Nanobody edits against an SCP domain-containing protein from Thalassovita

The target, an SCP domain-containing protein from Thalassovita, possibly one domain of it: MAAGTSVQSAITSLLNAERTKRGLGPLTPDAKLNSAAASHARDMDRRDYFAHQSPEGRTHVDRITAAGYCRASTAENLAKGYRTPERVIAGWMESAGHRKNMLNRKYTRFGISKVNGYWVMTLAGPCV

The starting nanobody, numbered sequentially along the chain: EVQLQASGGGLVQAGGSLRLSCAASGRTSSSLDMAWFRQAPGKEREFVTAISGSGGTTSYTDSVKGRFTISRDNAKNTVYLEMNSLKPEDTAVYYCATTFGFLGHIPRVALAYEYWGQGTQVTVSS

Folding the sequences together gives this model.
């Protein structure tokens, strides 16, 4: 569906372009990280909130673990309302905390999902 | 689709005041974040100030803090910029801009904004 081929391809290209121009290795898309991202994007849309923690207090670490991803260092970037991958990447790159996650050397994989205007990117390092 | 109309510019002596307006129409939401940027001849567009859709959060570039005040009237879908103690360095075309995007904070870079007004000229004479 929409979070699939065209959104993921565009985000992968844009994210890795930002990393490559700074001498960083590319991040590889990961199905489990995509699933964690999708779970959160759907929940924020369904229950109309915008936060890293769900109303029950569940975090991105909880969601990534629930998706079956290995133990690793992780991070999450959120956005809503952006209509194109180009604009959401530009927005994240101009926000210091979000940029730090996208450009962190410790991450090697990422997930992305867009659900009804909610964007979630998950990032993870190697299994430990 | 959102249309923005900026107005209120003019010629003013240094130390003077102006009030700019930015009226939004089309597929609008009174909750959209709004920013003012400015562009002097030969320079890039630069961030001036922004206000959240709710009006509860504002942001200012350092050079205008204490002199400029942004506000909004959501019943009119209009954002205002009160400019006081104007300096020749404030001379520029002032643009309002908005976006549907949100990251938990108001963006301060032009690329993040989807819709732009035509601009209004502010000229501050010495």
């Amino acid at each position: 569906m929409a979070a699939g081929t065209s959104v993921q391809s565009a985000i992968t290209s844009l994210l890795n372009a930002e990393r490559t121009k700074r001498g960083l290795g590319p991040l590889t898309p990961d199905a489990k990280l995509n699933s964690a991202a999708a779970s959160h994007a759907r929940d924020m849309d369904r229950r109309d909130y915008f936060a890293h923690q769900s109303p029950e207090g569940r975090t991105h670490v909880d969601r990534i673990t629930a998706a079956g991803y290995c133990r690793a260092s992780t991070a999450e970037n959120l956005a809503k309302g952006y209509r194109t991958p180009e604009r959401v990447i530009a927005g994240w790159m101009e926000s210091a905390g979000h940029r730090k996650n996208m450009l962190n050397r410790k991450y090697t994989r990422f997930g992305i999902s867009k659900v009804n205007g909610y964007w979630v990117m998950t990032l993870a390092g190697p299994c430990v | 689709e959102v249309q923005l109309q900026a107005s209120g510019g003019g010629l003013v002596q240094a130390g003077g005041s102006l009030r700019l307006s930015c009226a939004a129409s089309g597929r609008t939401s009174s909750s959209l974040d709004m920013a003012w940027f400015r562009q002097a001849p030969g320079k890039e567009r630069e961030f001036v100030t922004a206000i959240s859709g709710s009006g509860g959060t504002t942001s200012y570039t350092d050079s205008v803090k204490g002199r400029f005040t942004i506000s909004r009237d959501n019943a009119k879908n209009t954002v205002y910029l009160e400019m006081n103690s104007l300096k020749p360095e404030d001379t520029a075309v002032y643009y309002c801009a908005t976006t549907f995007g949100f990251l938990g904070h108001i963006p301060r870079v032009a690329l993040a904004y989807e819709y732009w007004g035509q601009g209004t000229q502010v000229t501050v004479s010495s």

Every structure and binding effect described here is a computational prediction, not a measurement.

With Phe102Lys + Gly104Lys installed, the binder is predicted to be far inferior to the starting design, the first baseline. In the binder's CDR3 loop, Phe102 rests against target Phe50 and shares a backbone hydrogen bond with target Lys80, while Gly104 just grazes Phe50. The mutant cannot be placed reliably. Two positive charges near an aromatic ring and a lysine are plausibly unwelcome, though neither edit is tested alone.

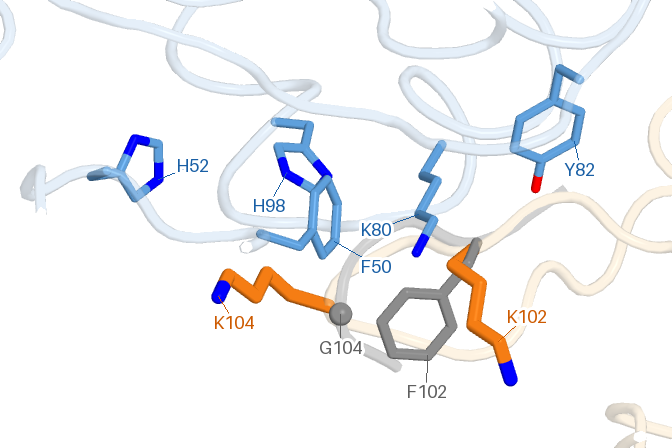
Phe102Lys + Gly104Lys near target Phe50, Lys80 and Tyr82, with old side chains gray, new ones orange and target residues blue. Dashes in these pictures mark polar contacts in a single prediction; some don't hold up in repeat predictions, and the text doesn't count them.

The Leu103Trp + Gly104Phe mutant's computed affinity is much lower than the baseline's. Binder Leu103 nestles among target Ala79, Tyr82 and Gly91, and with two large rings added, the model finds no convincing arrangement. Crowding is a reasonable guess, but either ring could be responsible.

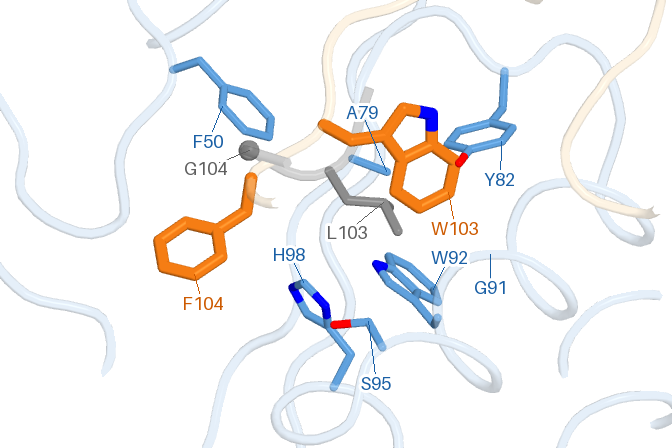
Leu103Trp + Gly104Phe laid onto the baseline's pose, near target Phe50, Ala79, Tyr82 and Trp92.

Tyr113Leu, also in CDR3, is predicted to disfavor binding. Binder Tyr113 makes a backbone hydrogen bond to target Arg87, and the mutant's position on the target is uncertain. Leucine has the same backbone groups, so that bond does not readily explain the loss.

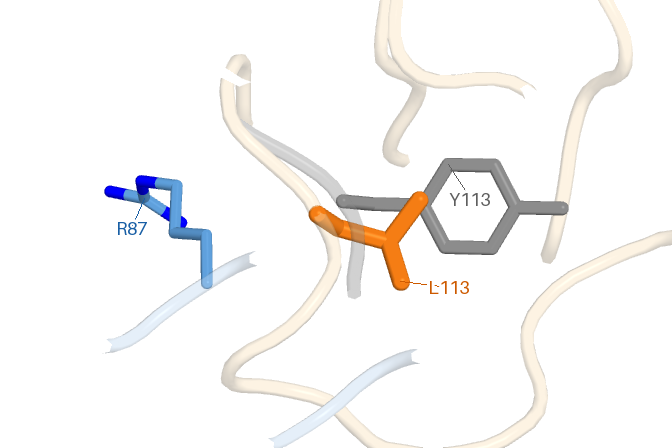
Tyr113Leu beside target Arg87.

Between the baseline and the Phe102Glu mutant, the better predicted binder is the baseline, by a wide margin. Glutamate could in principle pair with target Lys80, but no dependable complex emerges. This single edit suggests that a charge is a poor substitute for the ring lying against target Phe50.

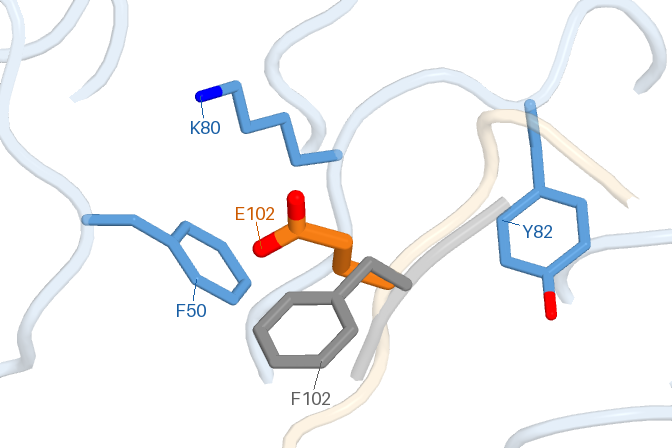
Phe102Glu with target Phe50, Lys80 and Tyr82.

The Ala112Val mutant binds better in the model and becomes the baseline. Binder Ala112 only brushes target Tyr82 and Arg87, whereas valine settles against Tyr82 and Ala90. Binder Arg108 also gains a backbone hydrogen bond to target Glu94. The two extra methyl groups probably fill a nonpolar gap beside the target's helix.

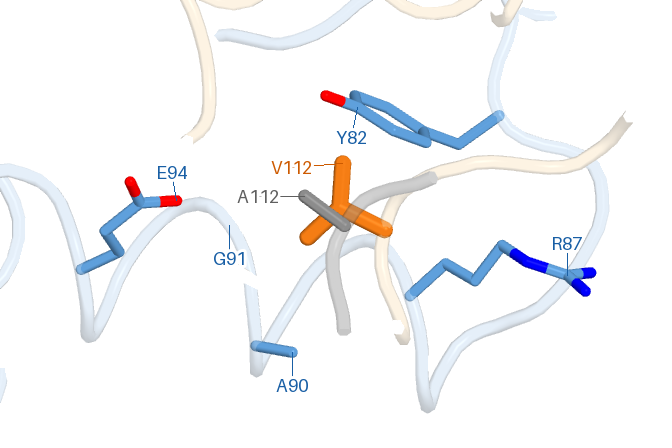
Ala112Val among target Tyr82, Arg87, Ala90 and Glu94.

For Tyr113His, the predicted verdict is a severely impaired binder. In this baseline Tyr113 makes only glancing contact with target Arg87, yet the smaller, more polar histidine leaves the binder without a reliable placement. So slight a contact does not account for the result.

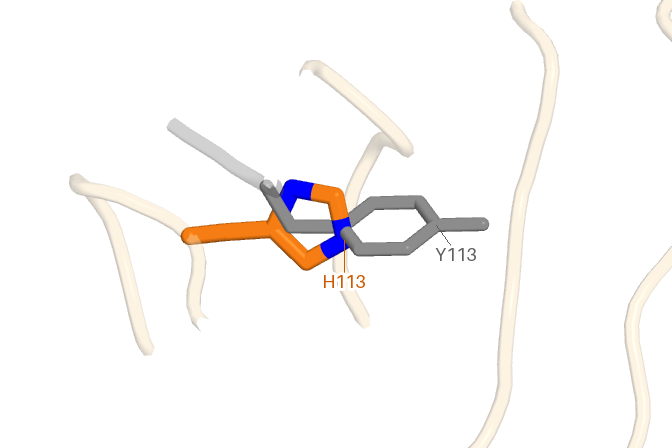
Tyr113His laid onto the baseline's pose, with no target residue close enough to draw.

Carrying Phe100Met + Leu103Gly, the binder is expected to be far inferior. Binder Phe100 merely skims target Lys80 and Gly81, but Leu103 now sits against target Ala79, Tyr82, Gly91 and Trp92. The mutant yields no trustworthy complex. Glycine would empty that hydrophobic site and loosen the loop, a likely cause, although methionine may contribute.

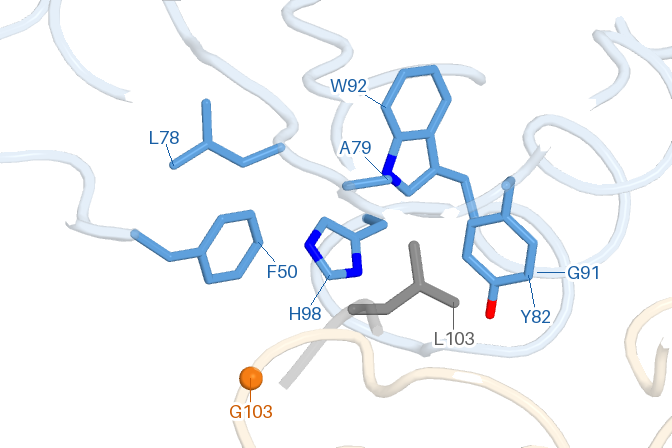
Leu103Gly laid onto the baseline's pose, near target Ala79, Tyr82, Gly91 and Trp92.

The Phe100Asn + Val109Arg mutant's predicted affinity is lower than the baseline's. Binder Asn100 stays at the fringe of target Lys80, Gly81 and Arg83. Arg109 keeps the valine's contact with target Glu94 and adds a backbone hydrogen bond to it, but forms no salt bridge despite the opposite charges. The contacts do not show which edit is costly.

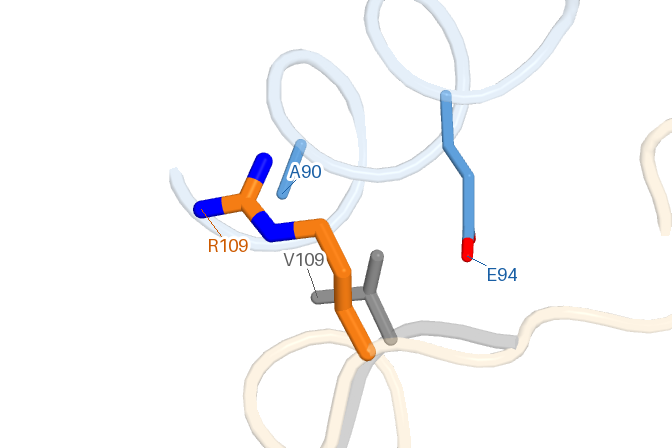
Val109Arg near target Ala90 and Glu94.

Phe100Glu + Leu103Thr favors binding in the model, and both edits enter the baseline. Binder Glu100 forms a salt bridge with target Arg83, where phenylalanine offered only marginal contacts. The smaller Thr103 keeps target Tyr82 and Trp92 but gives up Ala79 and Gly91. The charge pair is an attractive explanation, though this mutant cannot separate the two edits.

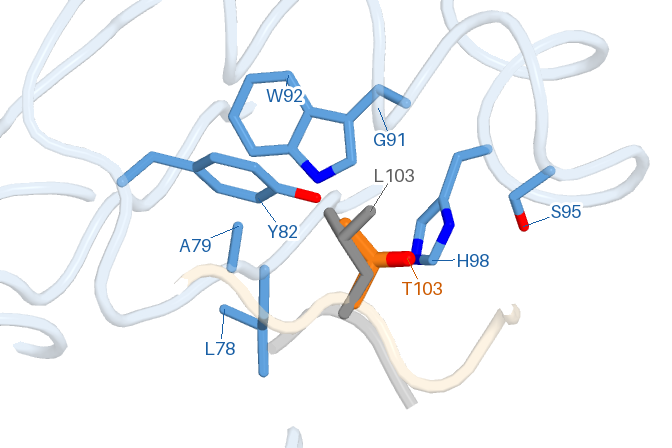
Leu103Thr among target Ala79, Tyr82, Gly91 and Trp92.

Of the Glu100Ala mutant and the baseline, the baseline is the far better predicted binder. Alanine removes the carboxylate that pairs with target Arg83, and the model no longer places the binder with confidence. This supports the salt bridge as an anchor, without showing whether Thr103 helps.

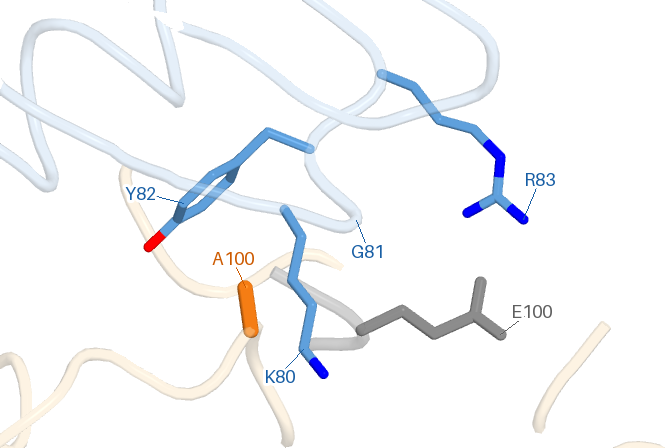
Glu100Ala laid onto the baseline's pose, near target Lys80, Gly81, Tyr82 and Arg83.

The Glu100Asp + Phe102Asp mutant is computed to bind worse. Binder Asp100 still bridges to target Arg83, and binder Glu114 gains contact with that arginine. Asp102 retains the backbone hydrogen bond and contact with target Lys80 but loses target Phe50. Losing the aromatic contact fits the other results at 102, though the shorter acid at 100 may also matter.

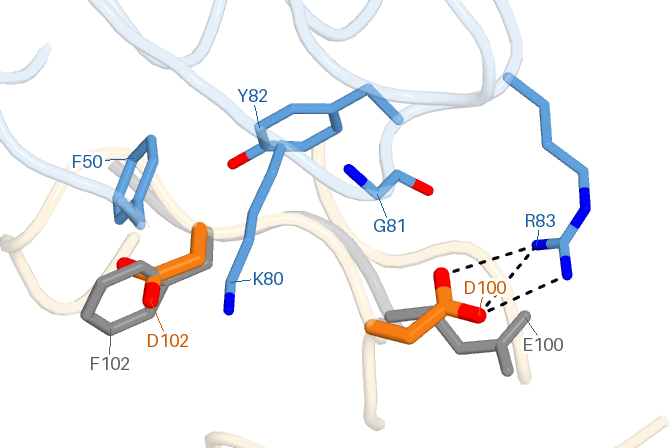
Glu100Asp + Phe102Asp with target Phe50, Lys80 and Arg83.

Tyr113Glu receives a predicted verdict of heavily impaired binding. Binder Tyr113 still only grazes target Arg87, and an acid near that arginine produces no credible complex. With leucine and histidine also faring poorly, tyrosine may support the loop's own shape, something its target contacts cannot establish.

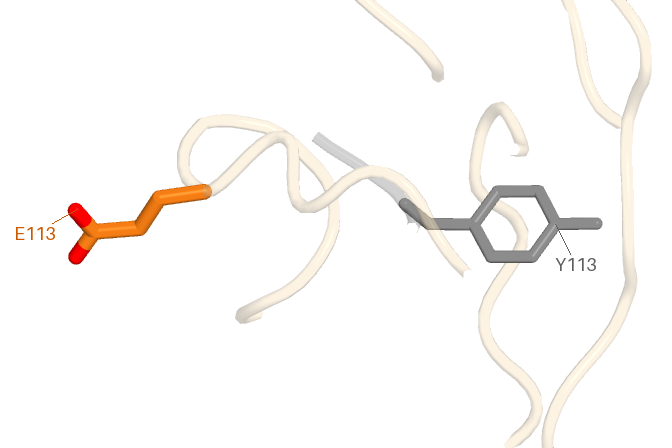
Tyr113Glu laid onto the baseline's pose, with no target residue within drawing range.

With Val109Leu in place, the binder is predicted to be superior, and this edit is carried forward. Both the baseline's valine and the new leucine lie against target Glu94 and make a backbone hydrogen bond to it. The contacts do not explain the gain, though leucine's longer reach may fit the glutamate's methylene groups better.

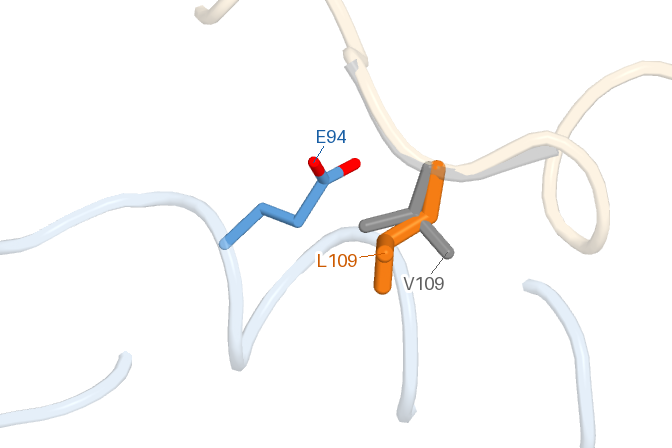
Val109Leu beside target Glu94.

The Leu109Tyr mutant's modelled affinity is far below the baseline's. Binder Tyr109 preserves both the contact and the backbone hydrogen bond with target Glu94, so again the contacts give no explanation. The position may suit a medium aliphatic side chain better than a large, rigid ring.

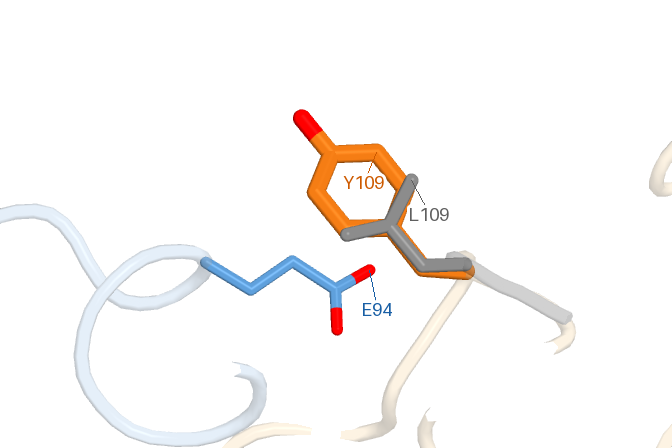
Leu109Tyr beside target Glu94.

Gly101Pro in CDR3 is predicted to strongly disfavor binding. Binder Gly101 lightly touches target Lys80, Gly81 and Tyr82, and the proline mutant has no well-defined position on the target. Proline restricts the backbone and removes its amide hydrogen, which could disturb both neighbors, the salt-bridging Glu100 and the hydrogen-bonded Phe102.

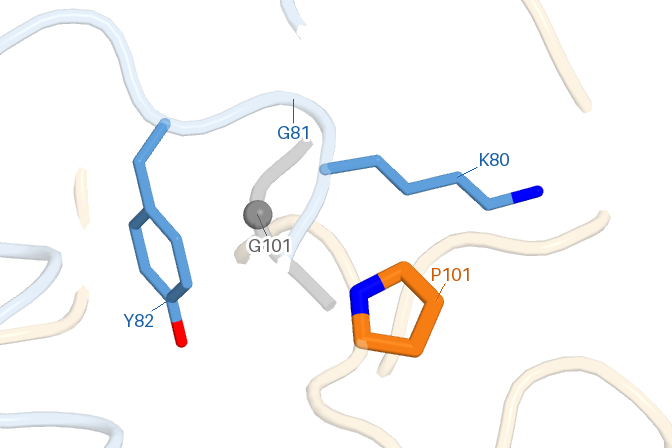
Gly101Pro laid onto the baseline's pose, near target Lys80, Gly81 and Tyr82.

Comparing Val112Ser with the baseline, the prediction prefers the baseline by far. Serine trades the valine's contacts with target Tyr82 and Ala90 for a hydrogen bond to target Glu94, while binder Thr103 picks up target Gly91. Since valine also outperforms alanine, nonpolar bulk here appears worth more than the added polar bond.

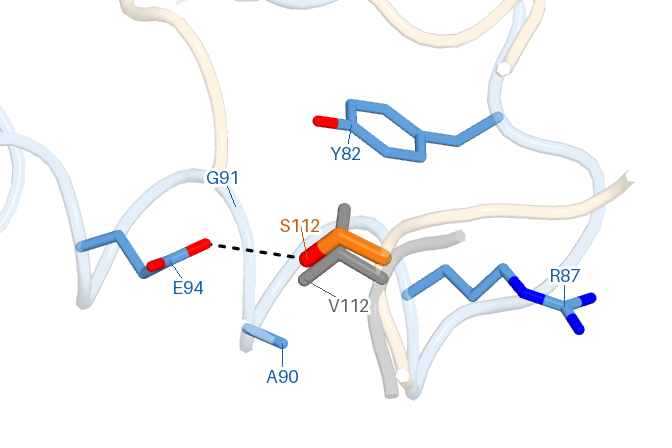
Val112Ser among target Tyr82, Ala90, Gly91 and Glu94.

The Leu111Tyr mutant is expected to bind about as well as the baseline, which keeps its leucine. Binder Tyr111 holds the backbone hydrogen bond to target Arg87 and exchanges contact with target Ala90 for contact with Glu86 and Arg87. One patch of surface seems to compensate for the other.

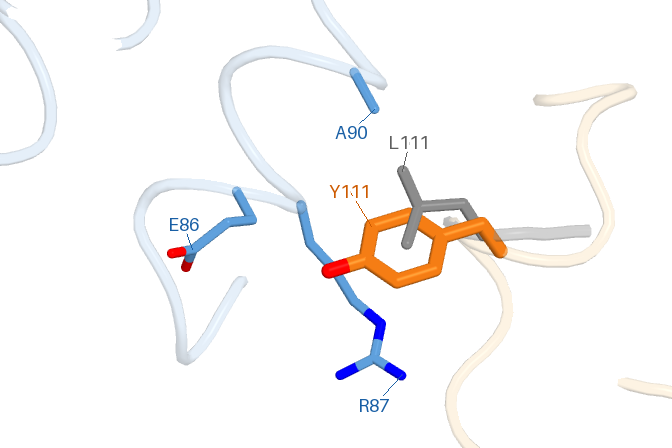
Leu111Tyr near target Glu86, Arg87 and Ala90.

The best design overall carries Phe100Glu + Leu103Thr + Val109Leu + Ala112Val. It is predicted to bind far better than the starting nanobody, with moderate confidence in the modelled interface.

Its sequence: EVQLQASGGGLVQAGGSLRLSCAASGRTSSSLDMAWFRQAPGKEREFVTAISGSGGTTSYTDSVKGRFTISRDNAKNTVYLEMNSLKPEDTAVYYCATTEGFTGHIPRLALVYEYWGQGTQVTVSS

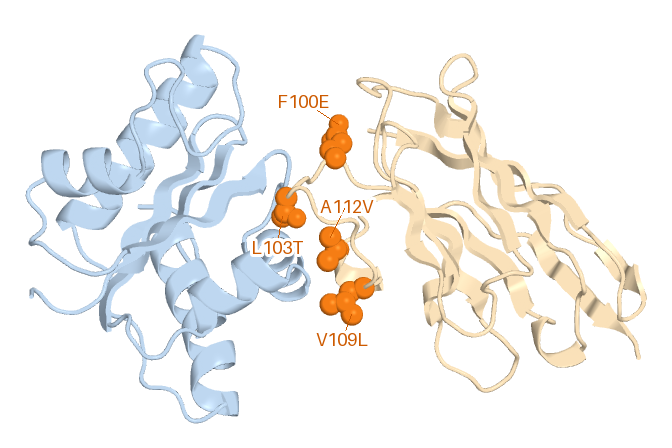
The whole final complex, with the target pale blue, the binder pale orange and side chains that differ from the start as orange spheres.

The predictions favor a CDR3 that spans the target's Lys80 to Arg83 stretch and the helix bearing Arg87, Ala90 and Glu94. On the binder, they favor glutamate at 100 to pair with target Arg83, a flexible glycine at 101, and phenylalanine at 102 against target Phe50, with its backbone bonded to Lys80. Position 103 accommodates threonine or leucine against target Tyr82 and Trp92, and 112 prefers valine against Tyr82 and Ala90. Leucine is the best residue tried at 109, beside target Glu94, while 111 accepts leucine or tyrosine with its backbone bond to target Arg87. Binder His105 and Arg108 also hydrogen-bond to Glu94, and binder Glu114 contacts Arg87, but these positions are untested.

The predictions argue against alanine at 100, proline at 101, charge at 102, tyrosine at 109, and alanine or serine at 112. They also favor keeping Tyr113 despite its scant contact. Glycine or tryptophan at 103, lysine or phenylalanine at 104, and arginine at 109 deserve caution, although each appears only alongside another edit.